Mutating a nanobody against a RelE/ParE family toxin

The target was a RelE/ParE family toxin from a type II toxin-antitoxin system of Bacteroidota.

Target sequence: MSYTLNVQPEAEEDAALIFDELEEMTPGLGQRFLDALDDLYGYIEQFPFGFQKRYKDYRHGYLRRFPYRVVYLVEGDAIYVYQVRHTRRIEDPEFGP

Starting nanobody, numbered sequentially along the chain: QLQLVESGGGLVQPGGSLRLSCEASGFPVKTNFMGWYRQAPGKQRELVAFILTQYIIRYADSVKGRFTISRDNAKNTVYLQMNSLRPEDTAIYYCAKRDRGVFLDDPDAYDYWGKGTPVTVSS

Modelled complex:
Amino acid sequence: MSYTLNVQPEAEEDAALIFDELEEMTPGLGQRFLDALDDLYGYIEQFPFGFQKRYKDYRHGYLRRFPYRVVYLVEGDAIYVYQVRHTRRIEDPEFGP
Amino acid sequence: QLQLVESGGGLVQPGGSLRLSCEASGFPVKTNFMGWYRQAPGKQRELVAFILTQYIIRYADSVKGRFTISRDNAKNTVYLQMNSLRPEDTAIYYCAKRDRGVFLDDPDAYDYWGKGTPVTVSS
Repeated sequence: MSYTLNVQPEAEEDAALIFDELEEMTPGLGQRFLDALDDLYGYIEQFPFGFQKRYKDYRHGYLRRFPYRVVYLVEGDAIYVYQVRHTRRIEDPEFGP
Repeated sequence: QLQLVESGGGLVQPGGSLRLSCEASGFPVKTNFMGWYRQAPGKQRELVAFILTQYIIRYADSVKGRFTISRDNAKNTVYLQMNSLRPEDTAIYYCAKRDRGVFLDDPDAYDYWGKGTPVTVSS
């Protein structure tokens, strides 16, 4: 089964903002974050059900070595990534805890 | 010193295809915001496509389904495959690099630009 991973505009903006924040802290850190995010997207594309549902049908994938998670949904052979948010963010009205 | 060198433009008939190349030096394309912009005579530069990672890619609505941005990290090169070309695609196409993630569709936020490669689509 082949899945197509689709990053939504909010998740694109989330990644861009996190990149800028990390580069301001330490040059090169934002690029390491993007590498980790790319690795996580690759894992999700290959194993879309590898992370448990957290709220309704939304699943949360966790980045290695960075305190961020990815919120995504699987519909048919498509995967939709809606958010990249900090792990310690407790609640979101649309996507849950 | 940073350089972006575009190539692959030319004259093509409607419905034809071209592949543009942007060879970068002085930085890795893998870890940078890379984009293609175009400027037709008398118009402002507009985003055609950008690539941040293999999963974070955006296209202008006018080119979706016809153009594909990609990159070859080993050759440090970004490509724009342009299929089903139309006369309204006629423009000078520019490769660009930016250091910041925000305002991805704002051409004034890009730090480095290539010289451009002209594309003409006419019968």

Every structure and change in binding described here was predicted by computer, not measured in the lab.

The first mutation, Y55L, appeared to compromise predicted binding severely, so the starting design remained the reference, our best so far. In the binder's CDR2, Tyr55 had rested against target Leu5, Asp38, Tyr41, Gly42 and Glu45, and hydrogen-bonded to Glu45. With leucine, the binder could not be placed reliably. The smaller side chain probably replaced neither the broad ring nor its hydroxyl.

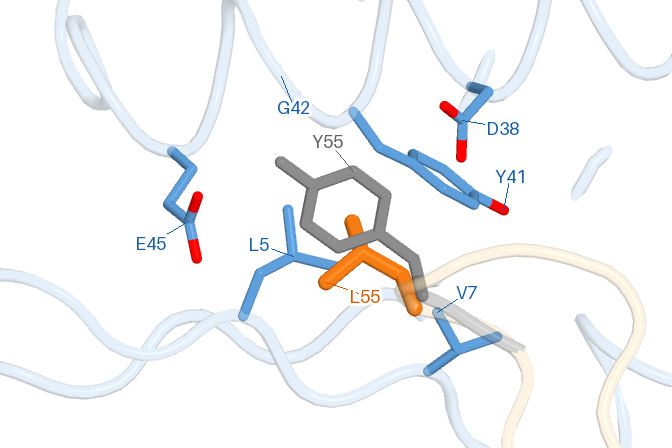
Y55L laid onto the earlier pose, with the old side chain gray, the new one orange, and target residues including Tyr41 and Glu45 blue. Dashes in these pictures mark polar contacts in a single prediction; only those that persist from model to model count as bonds in the text.

The T53H and V102H design was predicted to bind far less tightly than the reference. Binder Thr53 had hydrogen-bonded to target Asp38, while Val102 only grazed target Ala16, Leu17 and Asp20. No trustworthy complex emerged. A histidine ring may have crowded either site, and both were discarded.

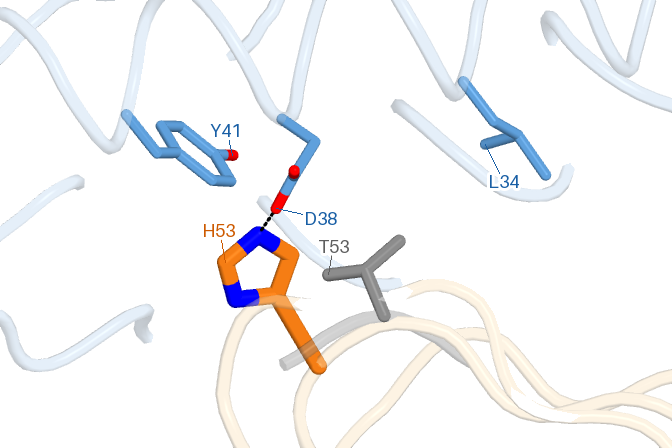
T53H beside target Leu34, Asp38 and Tyr41.

With Q54R and R100K, the modelled hold was neither firmer nor looser, and the reference stood. Binder position 54 traded a hydrogen bond to target Asp38 for a salt bridge, while position 100 lost its salt bridge to target Asp20. The binder's Arg98 took up Asp20, and its Phe50 met target Glu12. Gains and losses may have cancelled.

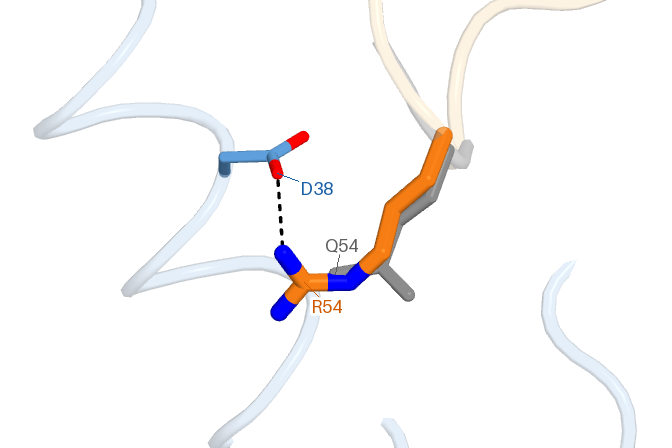
Q54R beside target Asp38.

The computed effect of D99F was neutral, and it was not kept. In CDR3, Asp99 had only brushed target Phe19 and Asp20, and phenylalanine found no lasting partner, suggesting a peripheral position. Binder Arg98 and Leu104 gained contacts with target Asp20 and Glu12 respectively, while binder Gly101 lost its backbone hydrogen bond to Asp20.

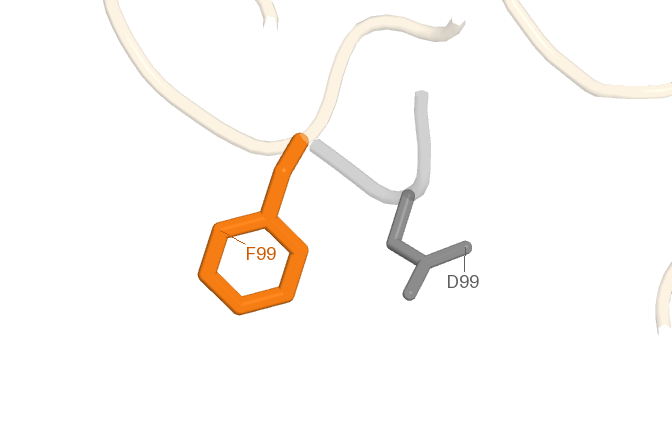
D99F, with no target residue near enough to draw.

R100F likely loosened binding, by the prediction, and was dropped. It removed the charge that had paired binder Arg100 with target Asp20, and left the binding arrangement uncertain. Since the lysine design had tolerated losing that bridge, the trouble may have been a bulky, oily ring beside an acidic surface.

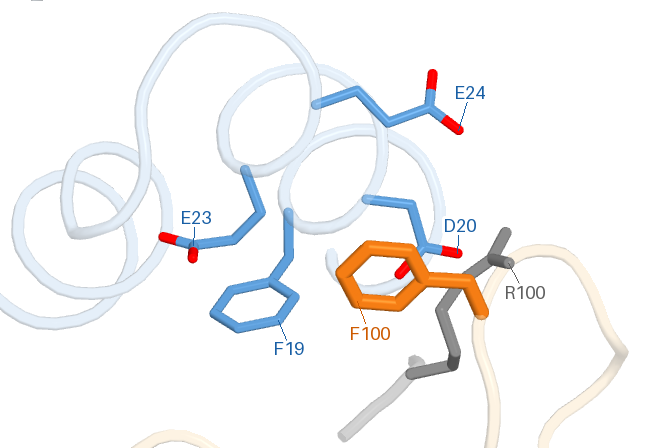
R100F near target Phe19, Asp20, Glu23 and Glu24.

For F33L with I57R, the predicted call was sharply reduced binding. Phe33 in CDR1 had leaned on target Phe19, whereas binder Ile57 scarcely reached target Glu12. Losing the aromatic pairing was a plausible cause, but with two mutations and no dependable structure, blame stayed open. Neither was kept.

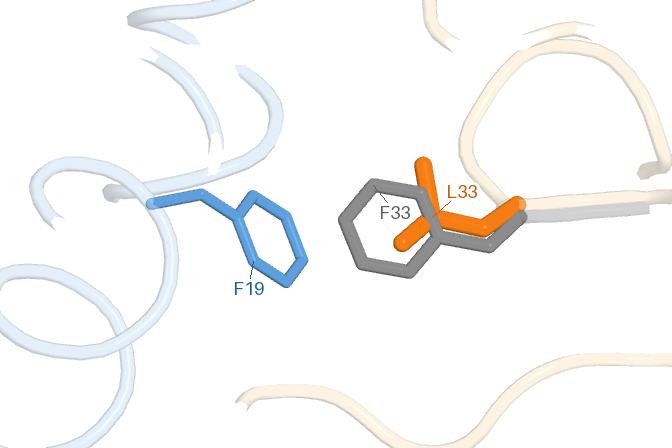
F33L laid onto the earlier pose, beside target Phe19.

L52I appeared to boost predicted binding, and this design became the reference. Binder residue 52 lay against target Leu34 both before and after. The gains came elsewhere: binder Phe33 also reached Leu34, Arg98 formed a salt bridge with target Asp20, and Leu104 settled against target Glu12. Isoleucine branches nearer the backbone than leucine, which may have adjusted how the loops sat while preserving the hydrophobic contact.

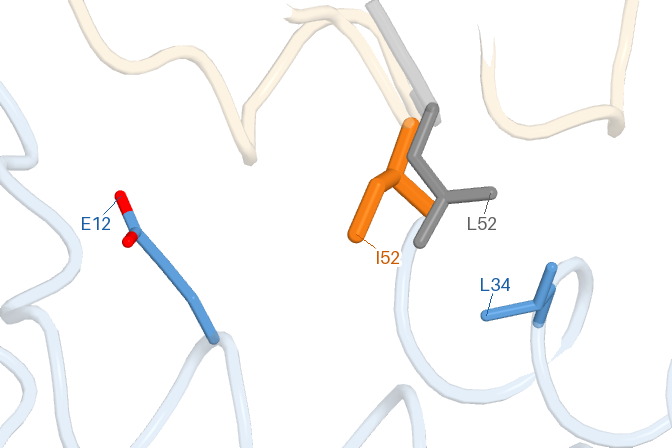
L52I with target Glu12 and Leu34.

The R58K and V102I design was expected to bind much less tightly than the new reference, and was set aside. Binder Arg58 had both lain against target Glu12 and formed a salt bridge with it, and Val102 now touched target Leu17. The mutant gave no reliable geometry. Lysine keeps the charge but lacks arginine's flat, multiply hydrogen-bonding tip, a possible cause that this pair could not isolate.

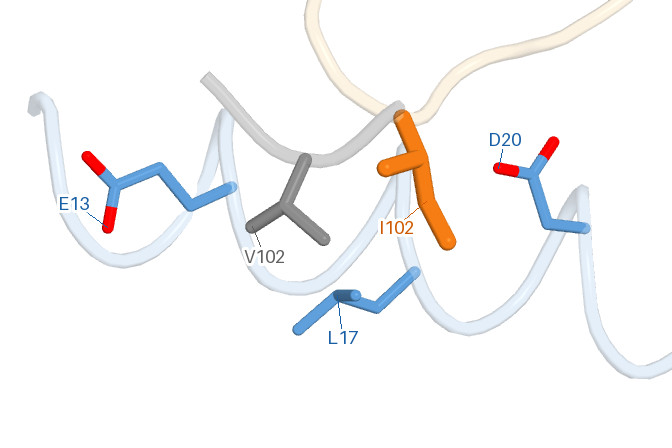
V102I near target Glu13, Leu17 and Asp20.

With R100P and F103P, the modelled hold was firmer, and both prolines entered the reference. By this stage binder Arg100 had no stable partner, and Pro100 merely skimmed target Asp20. Binder position 103 hardly met target Glu13 with either side chain. The contacts did not explain the gain, though proline restricts the backbone and might have steadied CDR3.

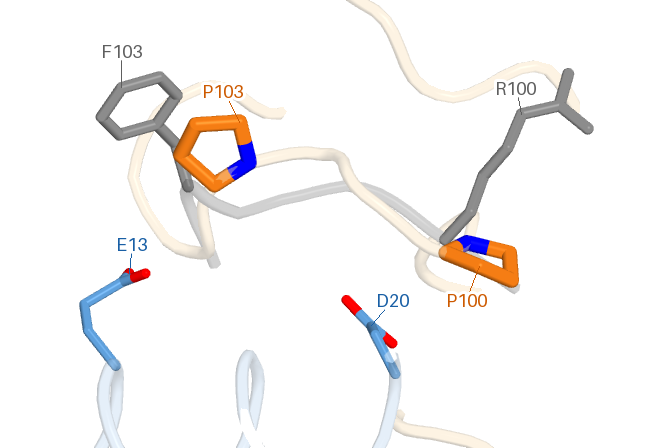
R100P and F103P with target Glu13 and Asp20.

The predicted effect of T31H with G101R was strongly detrimental, so the reference held. Binder Thr31 had sat against target Gln31, and the backbone of Gly101 had hydrogen-bonded to target Asp20. Both replacements were much larger and perhaps did not fit, but the complex was too uncertain to tell.

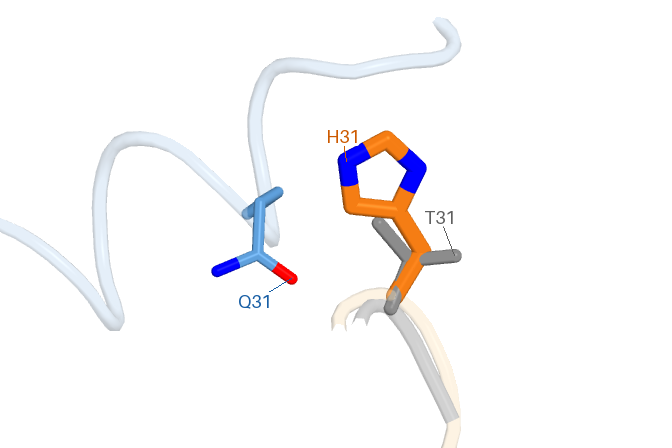
T31H beside target Gln31.

P100R with V102I likely tightened binding, according to the model, and gave the next reference. The binder's restored Arg100 now formed a salt bridge with target Glu24. Ile102 nestled against target Glu13 and Leu17, where valine had no longer kept steady contact. Binder Phe50 gained target Glu12, although Leu104 lost a backbone hydrogen bond to target Glu13. Either the charge pair or the extra packing could have helped. Because V102I was acceptable here, suspicion for the earlier setback shifted toward R58K, though the surrounding loop had also changed.

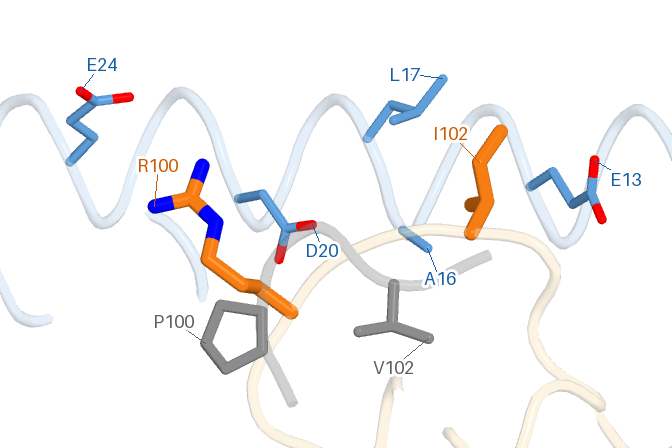
P100R and V102I with target residues including Glu13, Leu17 and Glu24.

T53I with G101H appeared to compromise computed binding badly, and neither was retained. Binder Ile53 touched target Leu37, Asp38 and Tyr41, but lacked threonine's hydrogen bond to Asp38. Binder His101 kept the backbone bond to target Asp20 and added contact with target Glu23. Meanwhile, the binder's Phe50 and Arg58 stopped packing against target Glu12, and its Arg100 lost target Glu24. The added bulk apparently did not repay these losses.

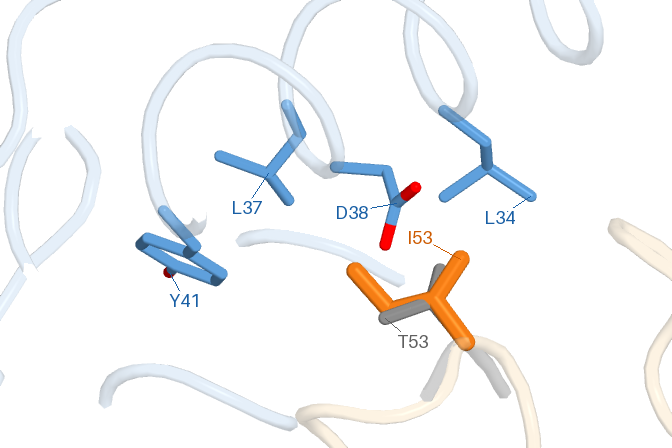
T53I among target Leu34, Leu37, Asp38 and Tyr41.

The T31D design was predicted to bind less tightly than the reference, so threonine stayed. Binder Thr31 had rested on target Gln31, which aspartate only just reached. Poorer packing was a likely reason, perhaps compounded by bringing a negative charge toward an acidic target.

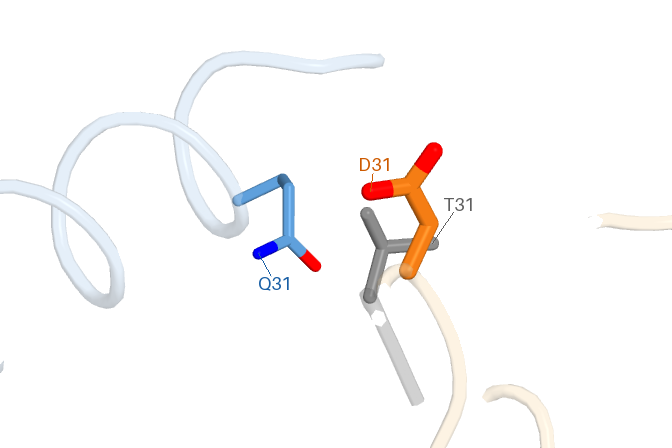
T31D beside target Gln31.

Judged against the reference, the modelled hold of I102M was looser, and it was rejected. Methionine did not maintain isoleucine's contacts with target Glu13 and Leu17. Binder Leu104 regained its backbone bond to Glu13, but binder Asp105 came near that same negative side chain, and Arg100 lost its bridge to target Glu24. A compact, branched residue probably seated this loop better than a flexible one.

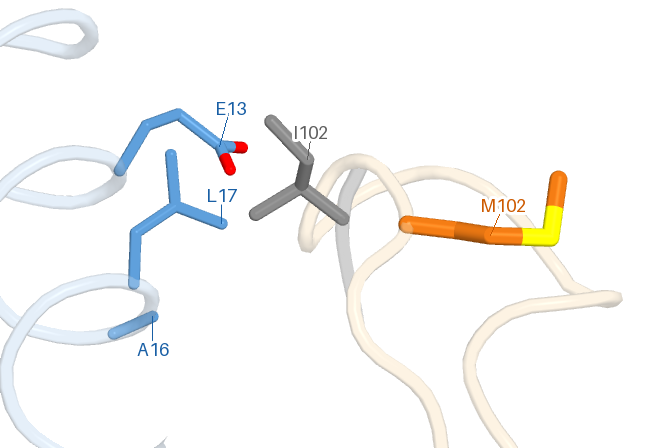
I102M near target Glu13, Ala16 and Leu17.

The computed effect of R98I with R100K was highly unfavorable, leaving the reference unchanged. These binder arginines had formed salt bridges with target Asp20 and Glu24 respectively, and without them no convincing arrangement was found. Removing one charge and shortening the other side chain plausibly undid CDR3's grip, though their shares could not be separated.

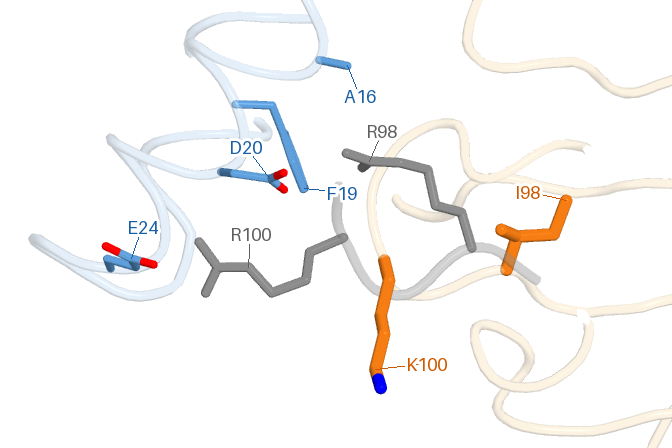
R98I and R100K with target Ala16, Phe19, Asp20 and Glu24.

For R58Y with L104F, the prediction was greatly reduced binding, and both were discarded. Binder Tyr58 made no lasting contact in place of arginine's salt bridge to target Glu12, while Phe104 covered target Glu12, Glu13 and Ala16 as leucine had. Binder Ile102 gained a backbone bond to target Asp20, but binder Phe33, Phe50 and Arg98 lost target Ala16, Glu12 and Asp20 respectively. This again pointed toward Arg58, without proving it responsible.

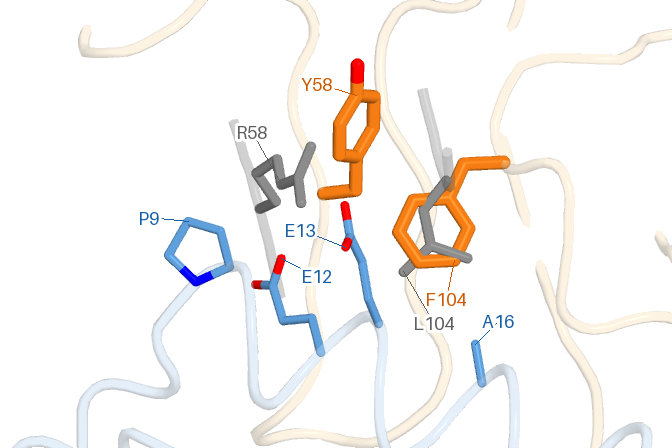
R58Y and L104F with target Pro9, Glu12, Glu13 and Ala16.

The best design overall was therefore the one reached with P100R and V102I. It differed from the start by L52I, V102I and F103P, and was predicted to bind far better, with a confidently modelled interface.

Final sequence: QLQLVESGGGLVQPGGSLRLSCEASGFPVKTNFMGWYRQAPGKQRELVAFIITQYIIRYADSVKGRFTISRDNAKNTVYLQMNSLRPEDTAIYYCAKRDRGIPLDDPDAYDYWGKGTPVTVSS

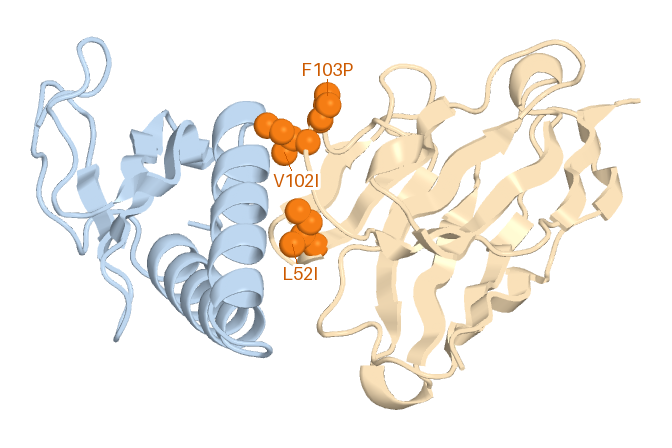
The final complex, with the target pale blue, the binder pale orange, and the side chains changed by L52I, V102I and F103P as orange spheres.

So what did this target want? The predictions favored a binder that answered its acidic residues with arginines and hydrogen bonds. Binder Arg58, Arg98 and Arg100 paired with target Glu12, Asp20 and Glu24, although position 100 was negotiable. The binder's polar Thr53 and Gln54 served target Asp38, and its Gly101 offered a backbone bond to Asp20.

For packing, the predictions favored aromatic rings at binder positions 55 and, less certainly, 33, facing target Tyr41 and Phe19. They favored isoleucine at 52 against target Leu34 and at 102 against target Leu17, with binder Phe50, Ile56 and Leu104 gathered around target Glu12, and proline at 103 possibly steadying the loop. They argued against leucine at binder position 55, aspartate at 31, phenylalanine at 100 and methionine at 102. On the weaker evidence of paired mutations, they also discouraged replacing the binder's Arg58 or Arg98, or enlarging its Thr53 or Gly101.